# Mutating a minibinder against small nuclear ribonucleoprotein G

The starting design is a 90-residue minibinder that sets three helices and a short strand against small nuclear ribonucleoprotein G from Dikarya.

Target: MSKAAAPDLKKYLDKQVFVQLNGSRKVYGVLRGYDIFLNIVVEDAYEEKSTGEKAPIGSAAIRGNSVIMIEALDKIA

Starting design: PKTEIEKIQEILEKYKKGEKLTEDEAKFAVRAMKDMANQWKRLYEKIEKGEKVPMIDLDPKEAKEEILERAELFEEIYKLLKEYLEKLQQ

The two are predicted to dock like this:
Amino acid sequence: MSKAAAPDLKKYLDKQVFVQLNGSRKVYGVLRGYDIFLNIVVEDAYEEKSTGEKAPIGSAAIRGNSVIMIEALDKIA
Amino acid sequence: PKTEIEKIQEILEKYKKGEKLTEDEAKFAVRAMKDMANQWKRLYEKIEKGEKVPMIDLDPKEAKEEILERAELFEEIYKLLKEYLEKLQQ
């Protein structure tokens, strides 16, 4: 299921992305890296809290098993 | 159509099973492993410079350790595949 929703991460490299995490958590940032386990690295990132408040988190690593969806924001804009 | 990650996973599985890789397959995997090692190394370097780099759901000490483990893992795989590629090119 989640693999079918996982995009080709190469296309998203160096682009602004939205990352939906488990537990209704959301991260925005620039995709800078990924690996064969679908772990990802984002920069200039911030986490959106349930209140809508965005907290900057700088560079962050995200475990692949926590990722529900990744979407390119540049394509949408 | 296979994603880059799916192609890499297949090549690594062939390598683990002792199946022969073509030179193109080995080159592709070597580059991919080096890129992945470099991404984790760059993140580790930021931590060494004093930047706080969270790993979601880990405290800072656990995050630093896990980031280093991943950098070392991909570097080791890179070295093994590079040696394999060098033998193919002899």
């Amino acid at each position: 299921m989640s693999k079918a929703a996982a995009p080709d991460l190469k296309k998203y490299l160096d682009k602004q992305v939205f990352v939906q995490l488990n537990g209704s958590r959301k991260v925005y940032g620039v995709l800078r890296g990924y690996d064969i386990f679908l772990n990802i690295v984002v920069e200039d990132a911030y986490e959106e809290k349930s209140t809508g408040e965005k907290a900057p988190i700088g560079s962050a690593a995200i475990r692949g098993n926590s990722v529900i969806m990744i979407e390119a924001l540049d394509k949408i804009a | 159509p296979k994603t880059e990650i799916e192609k890499i996973q297949e090549i690594l599985e062939k390598y683990k099973k002792g199946e022969k890789l073509t030179e193109d397959e080995a080159k592709f995997a070597v580059r991919a492993m080096k890129d992945m090692a470099n991404q984790w190394k760059r993140l580790y370097e930021k931590i060494e410079k004093g930047e706080k780099v969270p790993m979601i759901d880990l405290d800072p000490k656990e995050a630093k350790e896990e980031i280093l483990e991943r950098a070392e893992l991909f570097e080791e795989i890179y070295k093994l595949l590079k040696e394999y590629l060098e033998k193919l090119q002899q």

The binder's helices gather around target Tyr34 to Leu38, while its strand pairs with the backbone of target Ala61. All structures and outcomes here are computed predictions, untested by experiment. Each trial mutates the template, the best binder so far.

## Trial 1: Glutamine in place of Arg42

What does removing this charge from helix 2 do?

Prediction: Binding is expected to weaken. Arginine only grazes target Arg32 and glutamine makes no lasting contact, so the contacts leave the loss unexplained.

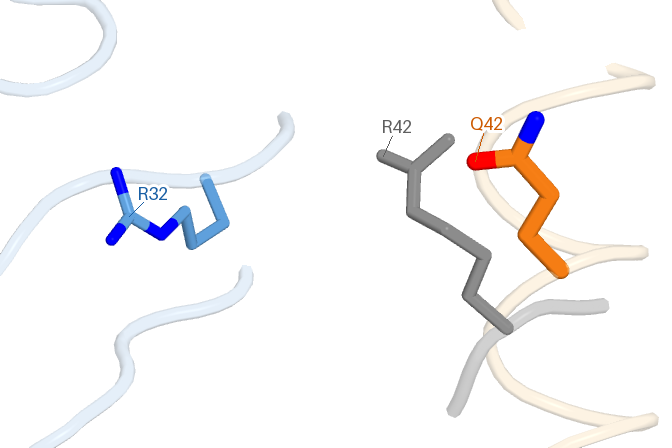
Glutamine (orange) in place of Arg42 (gray), with target Arg32 (blue). Throughout, dashed lines are the polar contacts of just the one model drawn; the text counts only contacts that most of the models share.

## Trial 2: Serine in place of Asp57

How does a small, neutral side chain fare in this loop?

Prediction: Modelled binding is weaker. Serine packs against and hydrogen-bonds to target Arg63, which apparently cannot make up for aspartate's salt bridge to target Arg25.

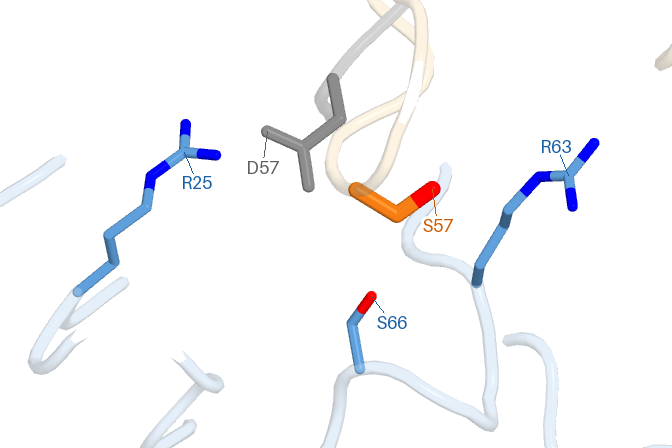
Serine in place of Asp57, with target Arg25, Arg63 and Ser66.

## Trial 3: Glycine in place of Val53

What follows from deleting this strand side chain?

Prediction: Computed binding hardly changes, and valine stays. Packing on target Ser59 fades and binder Pro54 loses its contacts with target Ala60 and Ala61, without evident cost.

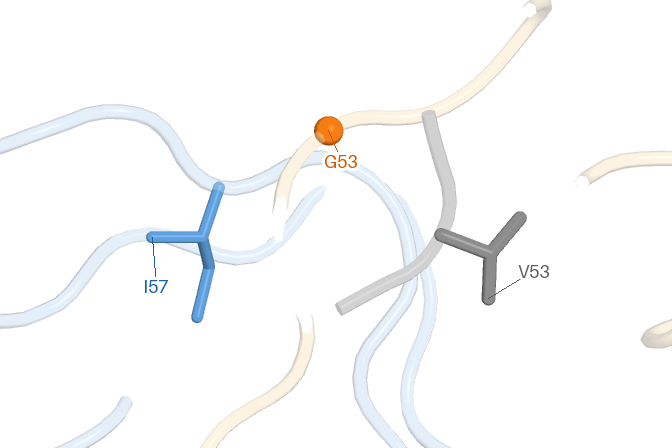
Glycine in place of Val53, with target Ile57 and the old binder overlaid on the new pose.

## Trial 4: Glycine in place of Leu58

What about deleting one in the following loop?

Prediction: Expected binding is about the same, and leucine stays. Its packing against target Arg63, which glycine only brushes, seems dispensable.

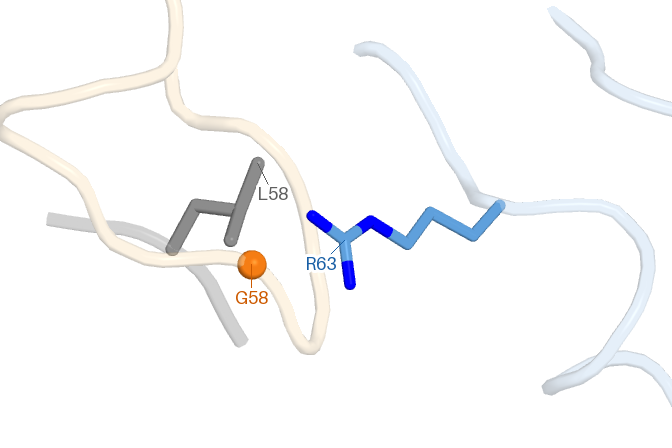
Glycine in place of Leu58, with target Arg63.

## Trial 5: Leucine in place of Met55

How does the strand take this hydrophobic swap?

Prediction: The model gives weaker binding. Methionine lies against target Ala61 and Arg63, whereas leucine keeps only Ala61, perhaps because its branched chain has less reach.

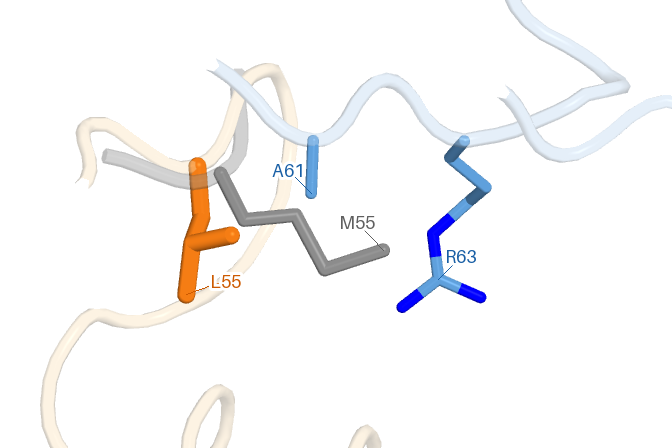
Leucine in place of Met55, with target Ala61 and Arg63.

## Trial 6: Alanine in place of Glu4, leucine in place of Lys46

What if two charged helix residues become nonpolar?

Prediction: Computed binding is far weaker, with no reliable pose. Glu4 hydrogen-bonds to target Tyr34 and touches target Lys10, while Lys46 forms a salt bridge with target Glu43. Losing either could be responsible.

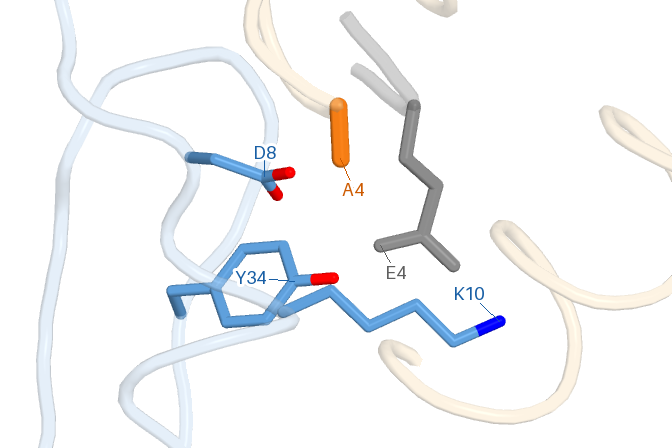
Alanine in place of Glu4, with target Asp8, Lys10 and Tyr34.

## Trial 7: Leucine in place of Glu6, glutamine in place of Arg70

What comes of neutralizing these sites in helices 1 and 3?

Prediction: Modelled binding weakens. Position 6 has no stable contact either way, and glutamine removes a positive charge near target Arg63. That should ease repulsion, so the contacts do not explain the result.

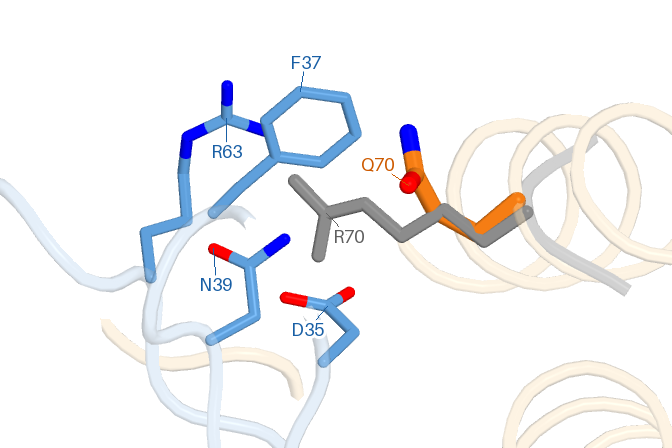
Glutamine in place of Arg70, with target Asp35, Phe37, Asn39 and Arg63.

## Trial 8: Alanine in place of Lys46, methionine in place of Phe74

How do these mutations in helices 2 and 3 fare?

Prediction: Weaker binding is expected. Alanine gives up the salt bridge to target Glu43. Methionine still meets target Asp35 and Ile36 but lacks phenylalanine's contact with aromatic target Phe37. The effects cannot be separated.

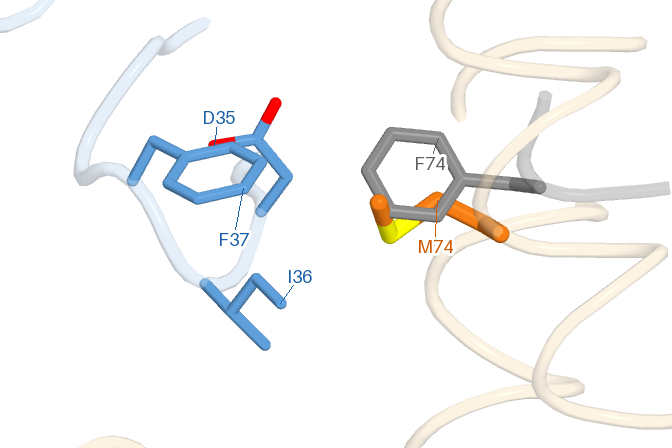
Methionine in place of Phe74, with target Asp35, Ile36 and Phe37.

## Trial 9: Leucine in place of Gln39

What if this polar site in helix 2 turns hydrophobic?

Prediction: Computed binding is far stronger, and Leu39 enters the template. Glutamine touches target Gly33 and hydrogen-bonds to the backbone of target Tyr34. Leucine instead nestles against target Gly33, Tyr34 and Val41, suggesting that covering this nonpolar patch outweighs the hydrogen bond.

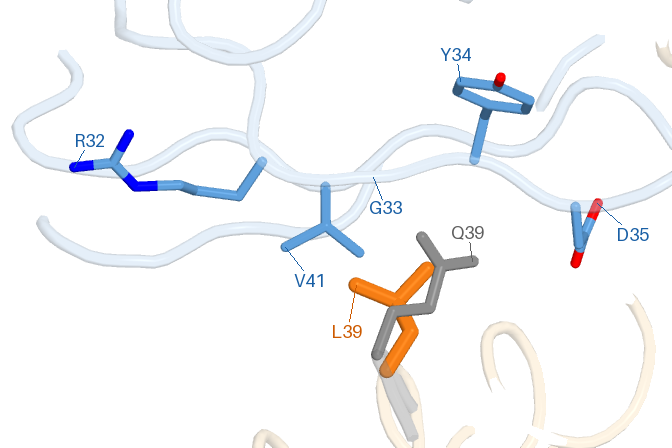
Leucine in place of Gln39, with target Arg32, Gly33, Tyr34, Asp35 and Val41.

## Trial 10: Tyrosine in place of both Glu6 and Lys46

What do two aromatic rings on the helices do?

Prediction: Modelled binding becomes far weaker, and the pose is uncertain. In this template, Glu6 touches target Ala5 and hydrogen-bonds to the backbone of target Ala6, while Lys46 only skims target Glu43 and Ser59. Either ring may be hard to accommodate.

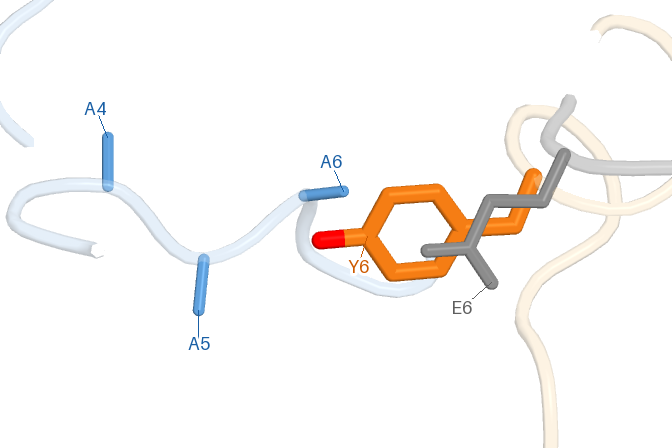
Tyrosine in place of Glu6, with target Ala4, Ala5 and Ala6.

## Trial 11: Lysine in place of Trp40, leucine in place of Arg70

What if helix 2 gains a charge and helix 3 loses one?

Prediction: Far weaker binding is computed, without a trustworthy pose. Trp40 hydrogen-bonds to target Asp35 and covers target Asn39, Val41 and Ala61, whereas Arg70 makes only glancing contact. Losing the broad ring is the likelier cause, though it is not tested alone.

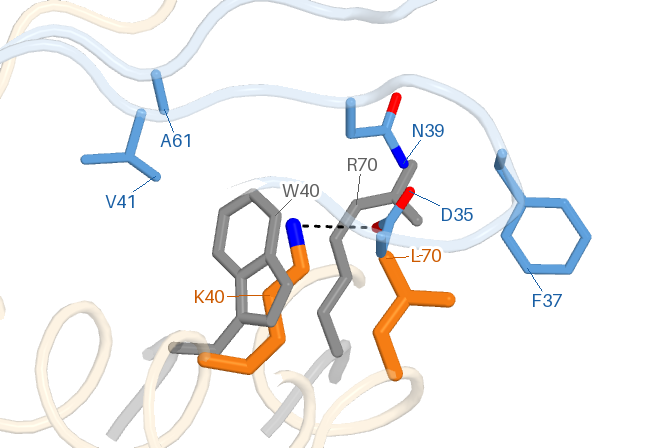
Lysine in place of Trp40 and leucine in place of Arg70, with target Asp35, Phe37, Asn39, Val41 and Ala61.

## Trial 12: Alanine in place of Glu4, isoleucine in place of Leu43

What results from trimming one helix side chain and reshaping another?

Prediction: Expected binding is weaker. Alanine touches target Lys10 and makes a backbone hydrogen bond to target Asp8, but loses the bond to target Tyr34. Isoleucine, like leucine, rests on target Val41. The lost bond may matter, as may isoleucine's lower helix preference.

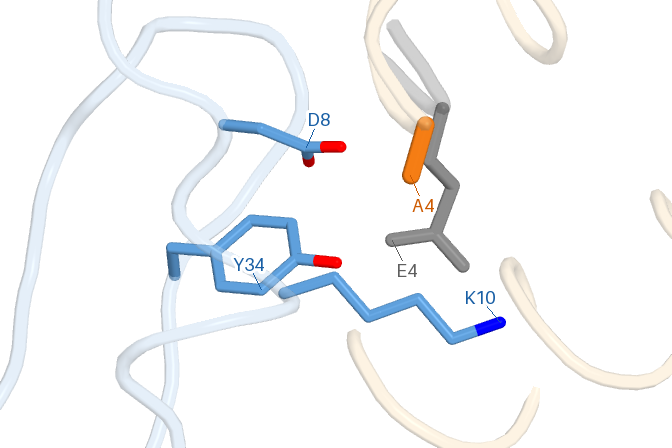
Alanine in place of Glu4, with target Asp8, Lys10 and Tyr34.

## Trial 13: Valine in place of Ile5, arginine in place of Gln9

How does helix 1 fare with one shorter and one longer side chain?

Prediction: Modelled binding is stronger, and both mutations join the template. Valine loses target Leu9 but keeps target Tyr34, Ile36 and Leu38. Arginine preserves the hydrogen bond to the backbone of target Ile36 and also lies against that residue. This packing may help, but neither mutation can be credited alone.

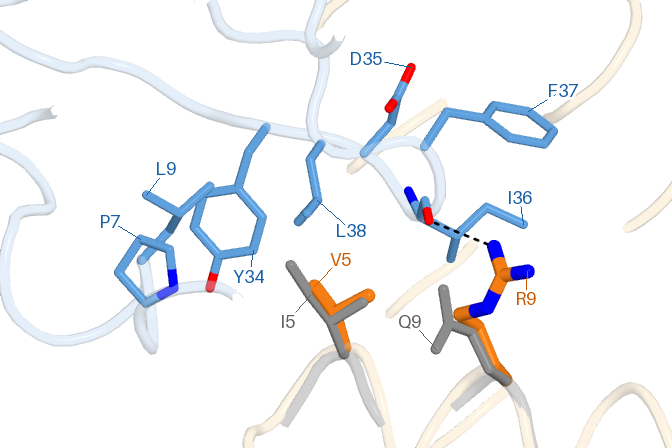
Valine in place of Ile5 and arginine in place of Gln9, with target residues including Leu9, Tyr34, Ile36 and Leu38.

## Trial 14: Glutamine in place of Met36

What does an amide do at this helix 2 site?

Prediction: Computed binding holds level, and methionine stays. Contact with target Asp35 persists. A new hydrogen bond to the backbone of target Ile36 may offset the packing that binder positions 12 and 36 lose there.

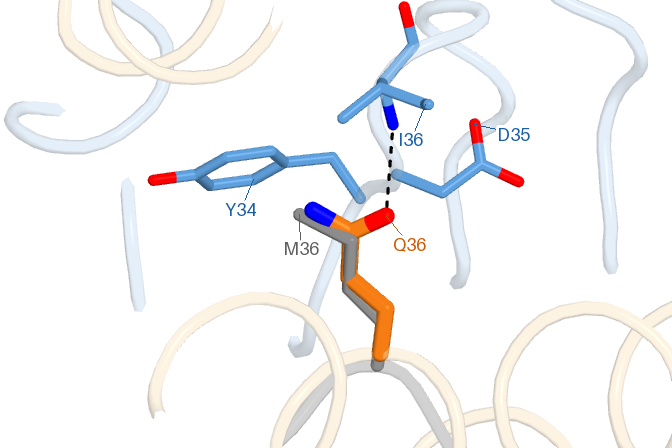
Glutamine in place of Met36, with target Tyr34, Asp35 and Ile36.

## Trial 15: Isoleucine in place of Arg9, histidine in place of Arg70

What happens when both these arginines go?

Prediction: Little change in binding is expected, and the template stands. Isoleucine loses the hydrogen bond and most of the contact with target Ile36. Histidine may compensate by hydrogen-bonding to target Asn39 and removing the charge near target Arg63.

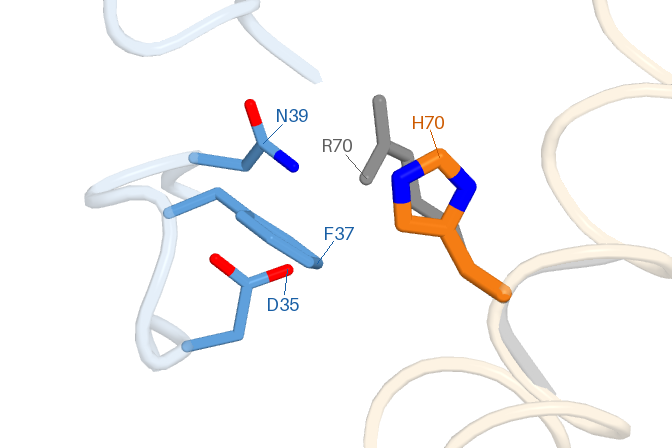
Histidine in place of Arg70, with target Asp35, Phe37 and Asn39.

## Trial 16: Tyrosine in place of Glu4, serine in place of Val53

How do hydroxyl-bearing residues fare in helix 1 and the strand?

Prediction: The model gives far weaker binding. Tyrosine leans on target Tyr34 without glutamate's hydrogen bond or its contact with target Lys10. Serine packs against target Ser59, which valine only brushes in this template. Since position 53 tolerates glycine in trial 3, the tyrosine is the likelier cause.

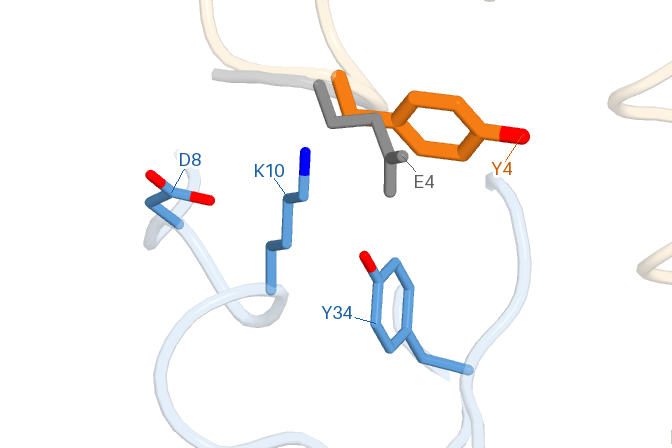
Tyrosine in place of Glu4, with target Asp8, Lys10 and Tyr34.

## Trial 17: Valine in place of Pro54

What does replacing the strand's proline do?

Prediction: Computed binding strengthens, and Val54 joins the template. Valine keeps proline's contacts with target Ala60 and Ala61, adding packing on target Ile57 and a backbone hydrogen bond with target Ser59. Binder Lys52 also pairs with that serine. Valine's backbone NH, which proline lacks, probably lets the strand pairing extend.

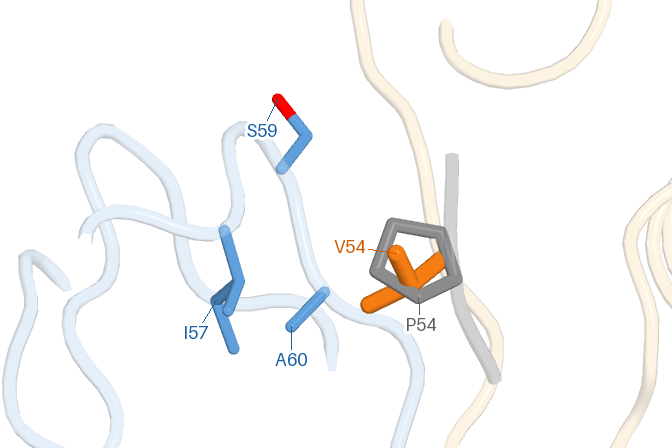
Valine in place of Pro54, with target Ile57, Ser59 and Ala60.

## Trial 18: Serine in place of Lys52

What if this loop side chain is shortened?

Prediction: Modelled binding is essentially unchanged, and lysine stays. Serine gives up packing on target Ile57 and Gly58 and hydrogen-bonds to the target backbone at Ile57 instead of Pro56. Backbone pairing with target Ser59 survives and may matter more.

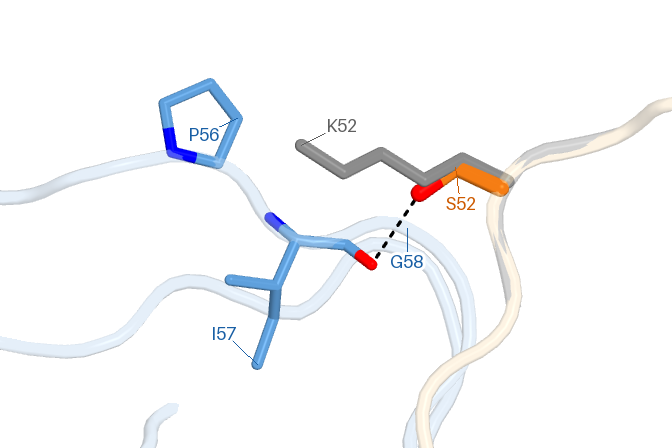
Serine in place of Lys52, with target Pro56, Ile57 and Gly58.

## What this target wants from a binder

The best design, from trial 17, carries Val5, Arg9, Leu39 and Val54. Its predicted binding is far stronger than the starting design's, and its interface is modelled with confidence.

Final design: PKTEVEKIREILEKYKKGEKLTEDEAKFAVRAMKDMANLWKRLYEKIEKGEKVVMIDLDPKEAKEEILERAELFEEIYKLLKEYLEKLQQ

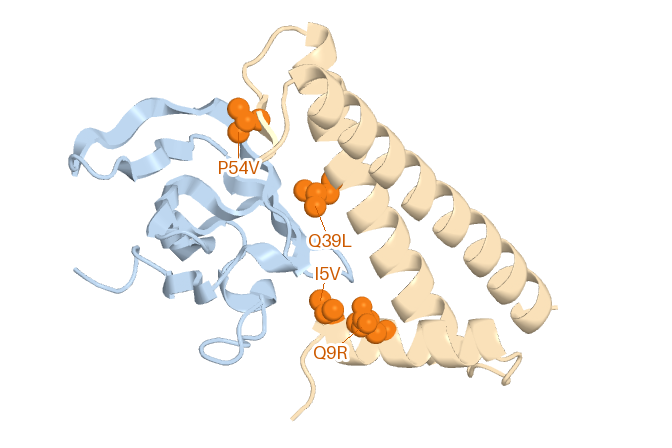
The final complex, with the target pale blue, the binder pale orange and the mutated side chains as orange spheres.

The predictions favor hydrophobic cover for target Gly33, Tyr34 and Val41, supplied by binder Leu39, and a strand-forming residue with a free backbone NH at binder position 54. They also favor binder Val5 and Arg9, as a pair, around target Ile36, along with the long Met55 and an acidic Asp57 facing target Arg25.

Paired mutations suggest, less firmly, keeping the binder's aromatic Trp40 and Phe74, hydrogen-bonding Glu4 and positive Lys46. Binder positions 52, 53 and 58 each tolerate a smaller side chain. The models argue against giving up salt bridges or the hydrogen bond from Glu4 to target Tyr34, and against assuming that a residue with little contact, such as binder Arg42, is free to change.